The starting design is an 80-residue minibinder that sits with two helices against its target, an N-acetyltransferase domain-containing protein from Alphaproteobacteria.

Target sequence: MYRIREVDGHDDEIADTLTDLHRLTFFDGASIPEFDWGHWWLAFQETIPVAFAGVVPSKRAFNAGYFCRVGVLKKHCGNALQLRLMRALETRARDNGWTCIISDTTDNLASANNFIRAGYRLYRPQYPWAWPNTLYWRKSIRRKRIK

Starting binder: SYEDLSPEEKEAVKIANIIRILQTLINTSDDPEDKARVAELAQQNAAILRAHLKKNGLKAKVKLEFSGGGKTAKFTFELQ

Predicted starting complex, target first:
């Protein structure tokens, strides 16, 4: 059974855990993020952290989140952990009052398919930087509706 | 296997993977305007893939088809 928890990246032990998961899931030289800004999550199998995700305020869209990192340990792939992390991230985006979440993928089929499953749509930023092999994703986030 | 491919063949596989993602998005979207916009992007990437194969002397089957007036896409890519 997996459990997902938003975590405090100011805590040194938490930052170390996120760093370890980043190193185990990103092999392309991506820099280790600063975990003390934005919002971060861990997924656990029992007490063992097995996946993480993060969102930061976007520098490229007004009142938006940038879904900047997600990593799932290989032996734990296929358990919908990225989708569950994305759902938790959307709840936080709504609570922050953000109007959308943006992100990008390259040729990673599994990650991109999870964006599709989570209801993200492709969009073209006004000034795309890393085309053609970068896909830009956006999902609109709506405030709570009055029932 | 992928590790045995040349750098040029690996680049072709990466472009093909982008088109496969676009195929999935077309086939699962309920919005015809979104389908049309994504289909245009898929065609642009297929043209890039074909140009890359020709420039590098690579032989491959590349086929991108749309049916139902653009409601469904089928992409085939096979290095030869």
């Amino acid at each position: 059974m997996y459990r997902i928890r938003e975590v405090d990246g100011h805590d040194d032990e938490i930052a170390d855990t996120l760093t370890d998961l980043h190193r185990l899931t990103f092999f392309d030289g991506a820099s280790i993020p600063e975990f003390d800004w934005g919002h971060w999550w861990l997924a656990f199998q029992e007490t063992i952290p097995v996946a993480f995700a993060g969102v930061v305020p976007s520098k490229r869209a007004f009142n938006a989140g940038y879904f900047c990192r997600v990593g799932v340990l290989k032996k734990h792939c296929g358990n919908a952990l990225q989708l569950r992390l994305m759902r938790a991230l959307e709840t936080r985006a709504r609570d922050n009052g953000w109007t959308c979440i943006i992100s990008d993928t390259t040729d990673n089929l599994a990650s991109a398919n999870n964006f599709i499953r989570a209801g993200y749509r492709l969009y073209r930023p006004q000034y795309p930087w890393a085309w053609p092999n970068t896909l830009y994703w956006r999902k609109s986030i709506r405030r709570k509706r009055i029932k | 296997s992928y590790e045995d491919l040349s750098p040029e063949e690996k680049e072709a596989v990466k472009i093909a993977n982008i088109i496969r993602i676009l195929q999935t998005l077309i086939n699962t979207s309920d919005d015809p305007e979104d389908k049309a916009r994504v289909a245009e992007l898929a065609q642009q990437n297929a043209a890039i893939l074909r140009a890359h194969l020709k420039k590098n002397g690579l032989k491959a089957k590349v086929k991108l088809e749309f049916s139902g007036g653009g409601k469904t896409a089928k992409f085939t890519f096979e290095l030869q």

The binder's first helix lays I18, I21, T24 and L25 across a largely hydrophobic target patch that includes L109, A112, I116, L122, L135 and W137. Alongside, binder K14 rests on target D107, and binder N17 and R20 on target L109. Binder D31, in a loop, and D34, in the second helix, form salt bridges with target R121, while binder R37 hydrogen-bonds to the backbone of target L122. Every structure and binding effect here is computed, not measured.

What does D34E do in the binder's second helix, where the aspartate pairs with target R121?

Result: The mutant is predicted to bind better and becomes the parent, the design that further edits build on and are compared with. E34 keeps the salt bridge, and its extra methylene may let the charges meet more comfortably.

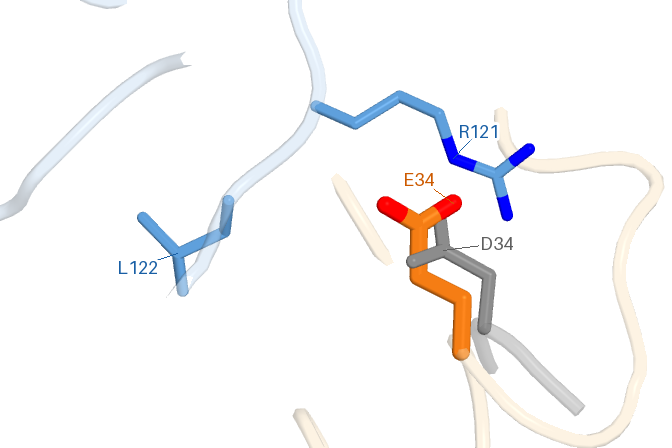
Binder edit D34E, with the old side chain in gray, the new one in orange and target R121 and L122 in blue. Only one of the repeated predictions is pictured each time, with dashes for its possible hydrogen bonds; the text counts only contacts that most of the models share.

What if the first helix takes both K14N and I21D? Binder K14 touches target D107, and I21 nestles among target D107, L109, A112, L135 and W137.

Result: The mutant ranks far lower and cannot be placed reliably on the target. Burying a carboxylate among hydrophobic residues is a likely cost, though the effects of the two edits cannot be separated.

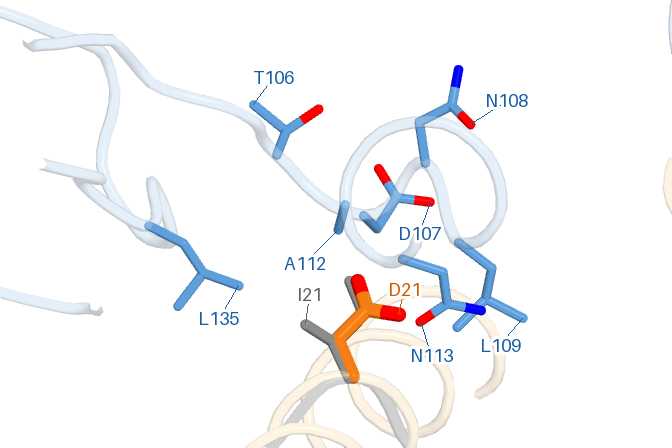
Binder edit I21D laid onto the parent's pose, among target residues including D107, L109, A112 and L135.

How does R37L fare in the second helix, where the parent's arginine only grazes target L122?

Result: The predicted effect is negative, and the parent stays. L37 lies against target Y123 and R124. Binder I18 gains contact with target N133, and binder E34 with target R121 and the L122 backbone, while binder I21 loses target D107. These changes, mostly gains, do not explain the drop.

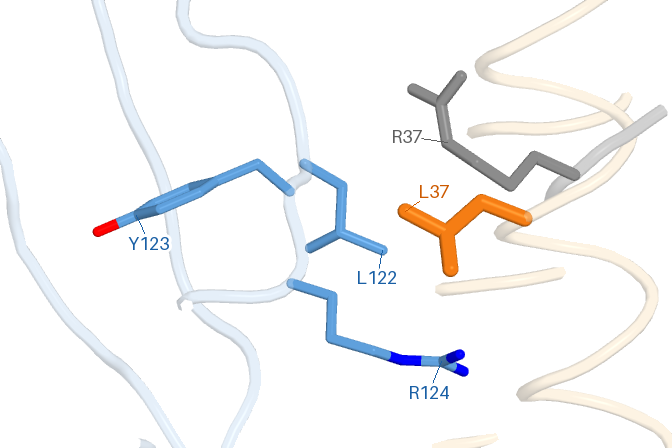
Binder edit R37L beside target L122, Y123 and R124.

What comes of I15Y, at a first-helix position with no lasting contact with the target?

Result: The mutant ranks about level with the parent and is not kept. The tyrosine finds no steady partner either, which probably explains why its added bulk matters so little.

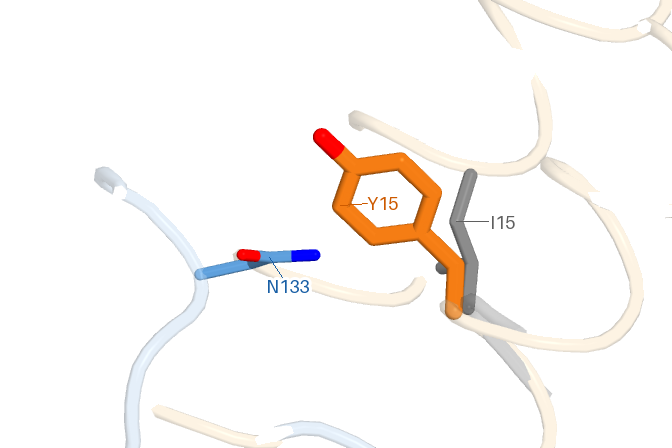
Binder edit I15Y, shown with target N133.

What happens when K14N is paired with I21F? The binder's lysine leans on target D107, and its isoleucine sits in the hollow around target A112, L135 and W137.

Result: This mutant is predicted to bind far worse, and no dependable bound arrangement emerges. Phenylalanine is hydrophobic but may be too large for the hollow. Losing the lysine could also be responsible.

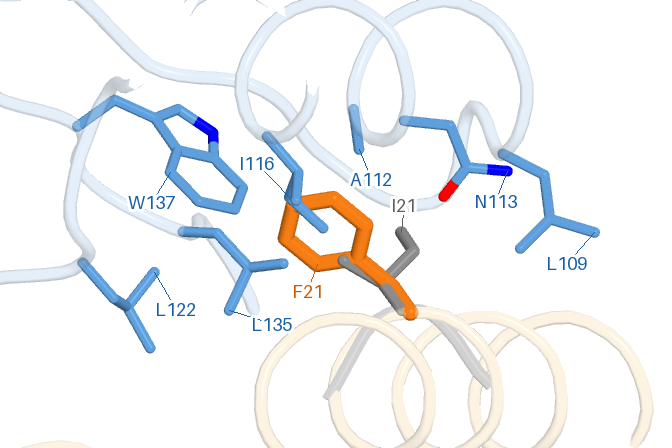
Binder edit I21F superimposed on the parent's pose, with target residues including L109, A112, I116, L135 and W137.

What about K14F together with G70T? Binder K14 contacts target D107, whereas G70 lies in a binder loop with no regular target contact.

Result: The predicted effect is strongly negative, leaving the binder's position uncertain. An aromatic ring would forfeit the lysine's charge attraction to D107, and threonine could strain a loop that relies on glycine's flexibility. Either or both may matter.

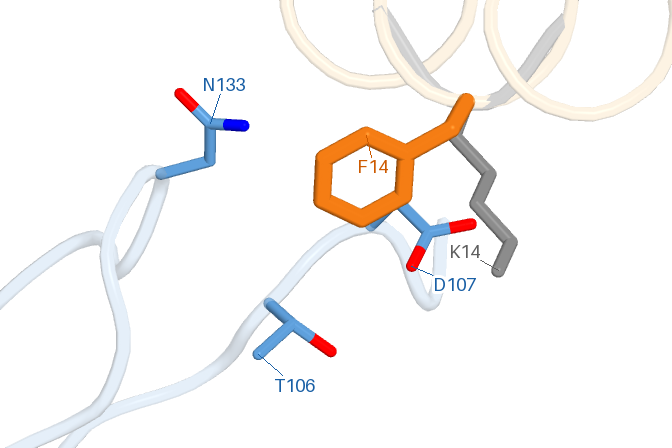
Binder edit K14F laid onto the parent's pose, near target T106, D107 and N133.

How does the first helix take N17V, where the asparagine lies against target D107 and L109?

Result: The mutant ranks far below the parent, with no trustworthy placement. This position borders both a charged and a hydrophobic residue, so a small polar amide may suit it better than a branched hydrocarbon.

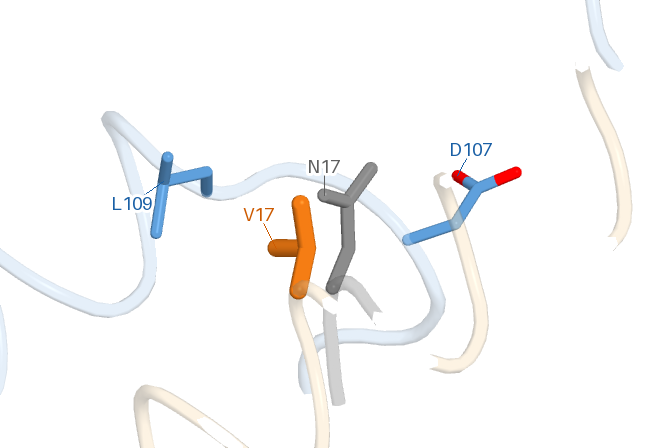
Binder edit N17V next to target D107 and L109.

What does I21R do on its own, replacing the binder isoleucine enclosed by target D107, L109, A112, L135 and W137?

Result: It is predicted to bind far worse, and its contacts cannot be read reliably. Although D107 offers an opposite charge nearby, the hollow is mostly nonpolar and probably cannot house a long, charged side chain.

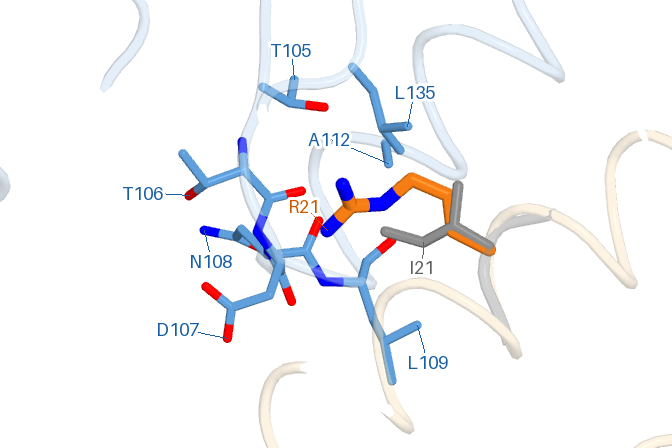
Binder edit I21R overlaid on the parent's pose, with target residues including D107, L109, A112 and L135.

What follows from L25V, which shortens a first-helix side chain resting on target I116 and L122?

Result: The mutant ranks higher and becomes the parent, carrying D34E along. V25 touches target I116, L122 and W137, and binder V38 now meets L122 too. A smaller side chain may let both helices settle closer to the target.

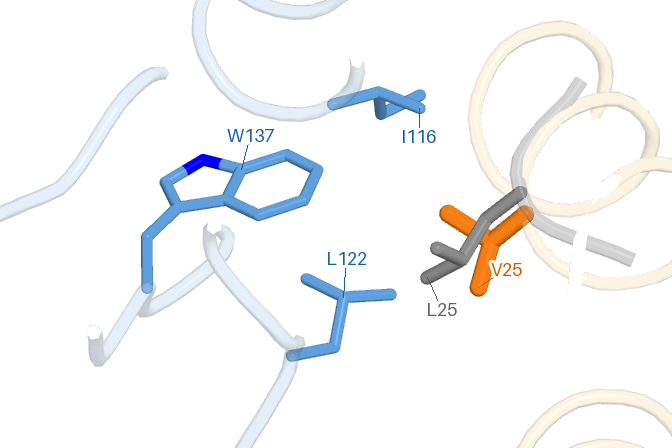
Binder edit L25V with target I116, L122 and W137.

How does I21L compare, exchanging the binder's isoleucine for its isomer in the hollow by target A112, L135 and W137?

Result: The predicted effect is large and negative, and the binder has no well-defined seat. Leucine matches isoleucine in size and is similarly hydrophobic, but it branches farther from the backbone, which suggests that this site selects for shape.

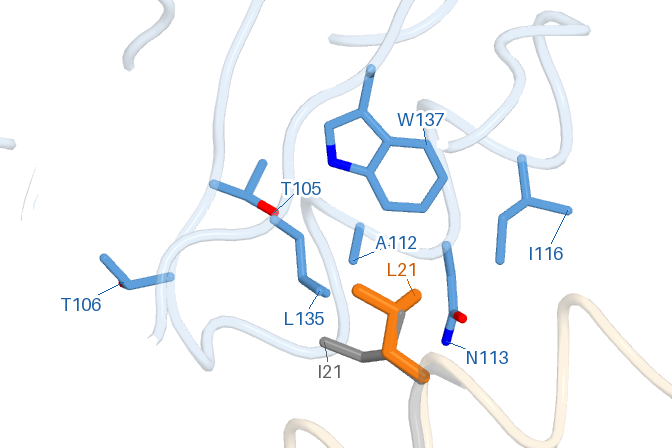
Binder edit I21L laid onto the parent's pose, among target residues including A112, I116, L135 and W137.

And I21A, which leaves only a methyl group where the binder's isoleucine reaches target L109, L135 and their neighbours?

Result: This mutant ranks far lower, without a reliable model of the complex. Alanine presumably leaves the hollow unfilled. Taken with the other replacements, it points to a need for both the volume and the shape of isoleucine.

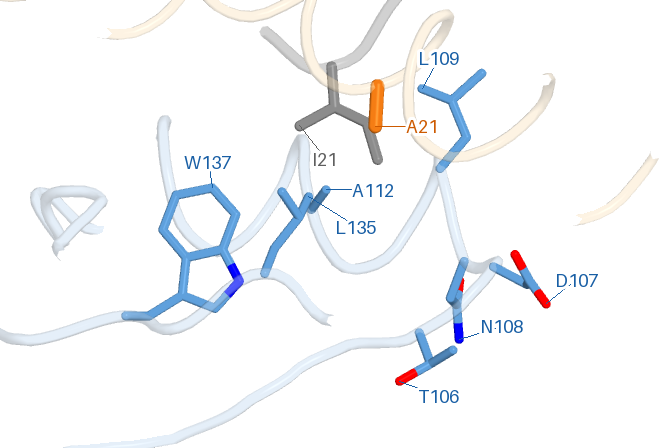
Binder edit I21A with target residues including L109, A112, L135 and W137.

What is the effect of N17F, putting an aromatic ring where the binder's asparagine meets target D107 and L109?

Result: The mutant is predicted to bind far worse, and how it would sit is unclear. As with valine, removing the polar amide beside D107 may be costly, and the ring could add crowding.

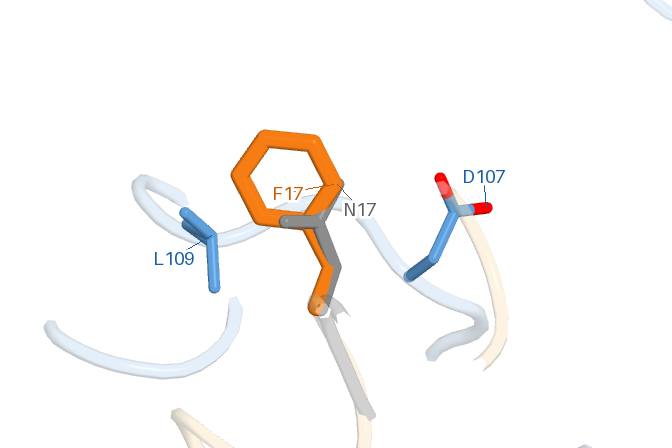
Binder edit N17F superimposed on the parent's pose, beside target D107 and L109.

Where does T24Y rank, given that this first-helix threonine rests on target I116?

Result: It ranks far lower, with no convincing placement on the target. I116 belongs to a target helix, and there may be too little room between the two helices for a tyrosine.

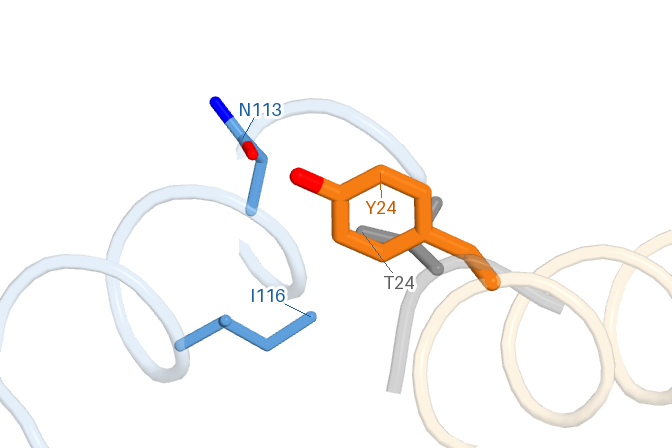
Binder edit T24Y near target N113 and I116.

What does I48Q change, at a second-helix position where the isoleucine has no steady target partner?

Result: The predicted effect is positive, and I48Q joins the parent. Q48 hydrogen-bonds to target N133. Binder I18 also gains target W131 and N133, and binder L22 reaches target L135. The new amide plausibly anchors the target loop and helps the first helix fit against it.

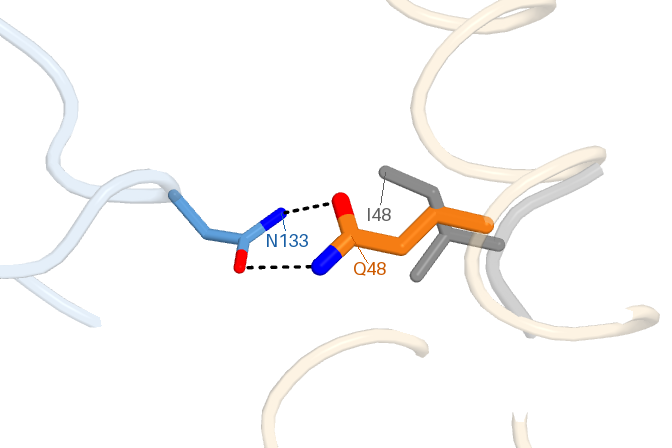
Binder edit I48Q with target N133.

What if I18V and Q48M are made together? Binder I18 touches target T106, D107, W131, N133 and L135, and binder Q48 hydrogen-bonds to N133.

Result: The mutant is predicted to bind far worse. V18 retains only D107 and L135, and M48 merely brushes N133. Both the thinner packing and the missing hydrogen bond could contribute, so neither edit takes the blame alone.

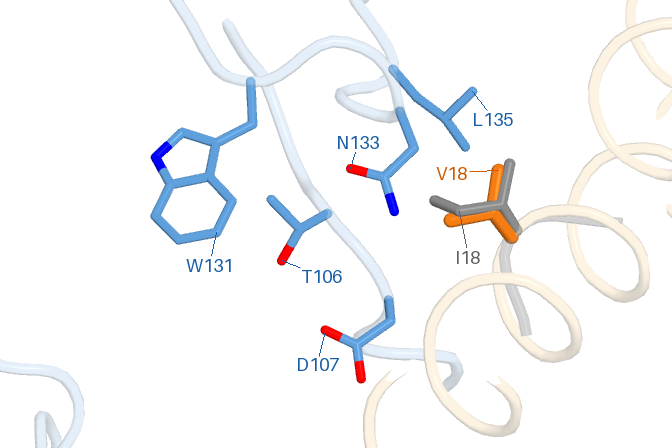
Binder edit I18V among target T106, D107, W131, N133 and L135.

How does I18T fare alone, replacing the binder isoleucine that spans from target T106 and D107 to W131, N133 and L135?

Result: It ranks far lower. T18 holds only L135, and other contacts disappear along the helix: binder N17 with target L109, binder I21 with target D107, and binder L22 with target L135. A smaller, more polar residue here seems to loosen the seating of the whole helix.

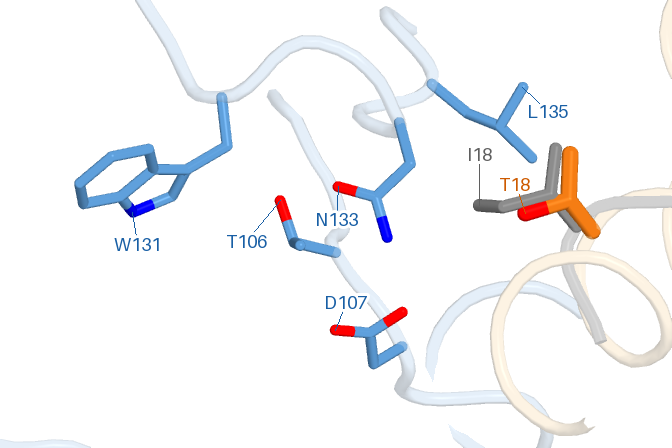
Binder edit I18T with target T106, D107, W131, N133 and L135.

What happens when R37L comes with V38A in the second helix? Binder R37 only skims target L122, while V38 sits against it.

Result: The mutant is predicted to bind better, and both edits pass into the parent. L37 lies along target L122, Y123 and R124, while A38 hardly reaches L122. Binder E34 now touches L122 and hydrogen-bonds to its backbone, and binder D30 forms a salt bridge with target R121, though binder I18 loses target W131. Alanine may make room for the leucine to settle in. However, the parent has also gained L25V and I48Q since R37L alone ranked lower, so the reversal cannot be credited to V38A alone.

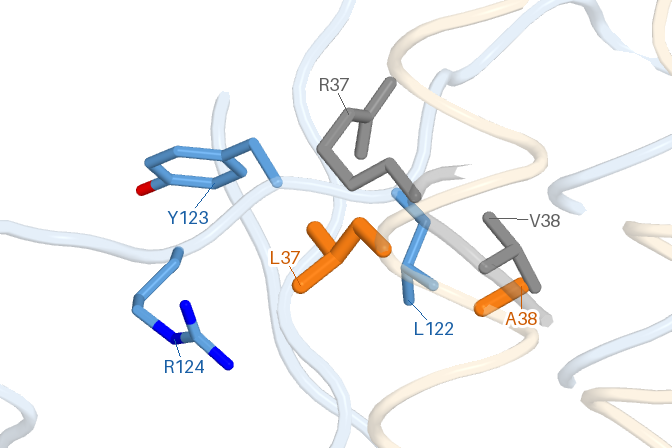
Binder edits R37L and V38A beside target L122, Y123 and R124.

What does S29Q do in the binder loop after the first helix, where the serine makes only glancing contact with target R121?

Result: The predicted effect is about neutral, and the parent is unchanged. Q29 lightly brushes target I116 and R121, and binder D30 loses its salt bridge to R121, which suggests that this bridge is not essential.

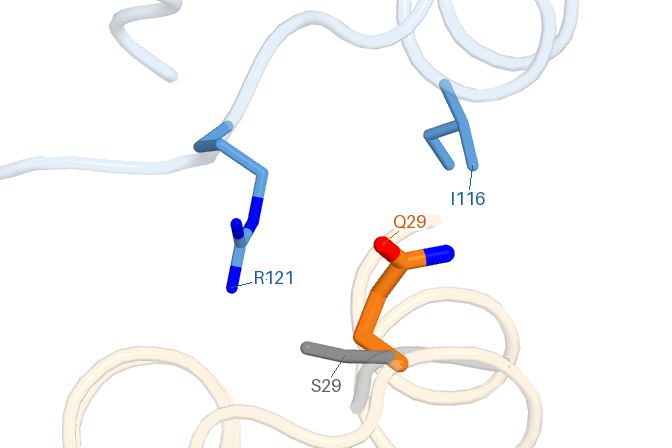
Binder edit S29Q near target I116 and R121.

How do E11V and V25A act together in the first helix? Binder E11 has no persistent target contact, and V25 touches target I116, L122 and W137.

Result: The mutant ranks about the same, and neither edit is kept. V11 stays clear of the target, and A25 only grazes I116. The lost packing does not explain a level outcome. Compactness at position 25 may matter as much as contact, or E11V may offset a loss.

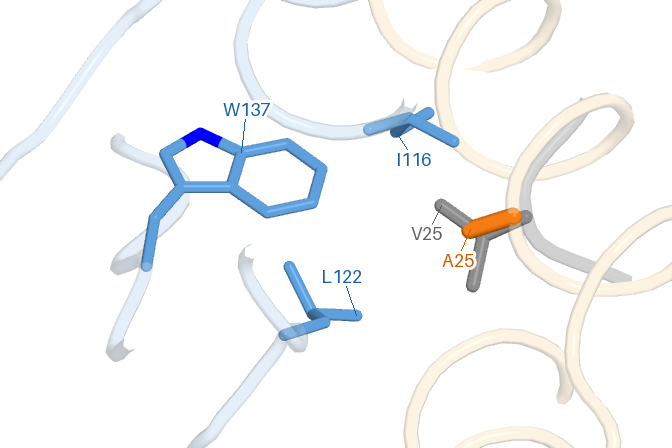
Binder edit V25A with target I116, L122 and W137.

The best design overall carries L25V, D34E, R37L, V38A and I48Q. It ranks far higher than the start, and its interface is predicted with confidence.

Final binder: SYEDLSPEEKEAVKIANIIRILQTVINTSDDPEEKALAAELAQQNAAQLRAHLKKNGLKAKVKLEFSGGGKTAKFTFELQ

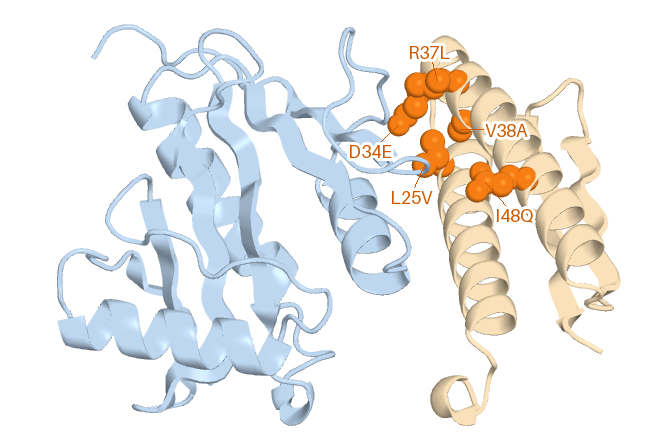
The whole final complex, with the target in pale blue, the binder in pale orange and the side chains that differ from the start as orange spheres.

What, then, does this target want from a binder?

The predictions favor a helix that sets two isoleucines into the hydrophobic patch: binder I18 against target L135 and the nearby loops, and binder I21 among target L109, A112, L135 and W137. Around them they favor a polar asparagine at binder position 17, a small threonine at 24 and a compact residue such as valine at 25. Binder K14 beside target D107 is prudent to keep, although it is never edited alone.

On the second helix, the predictions favor glutamate at 34 to pair with target R121, and glutamine at 48 to hydrogen-bond with target N133. Leucine at 37, lying along target L122 to R124, is favored in combination with alanine at 38. In the final model, binder E40 also pairs with target R124 and binder N45 hydrogen-bonds to target N133, though no edit tests either.

The changes to avoid, by these predictions, are replacing I21 even with leucine, making position 18 smaller and more polar, putting a hydrophobic residue at 17, and placing a bulky ring at 24. The edits tried at binder positions 11, 15 and 29, which have little or no target contact, come with little change in predicted binding.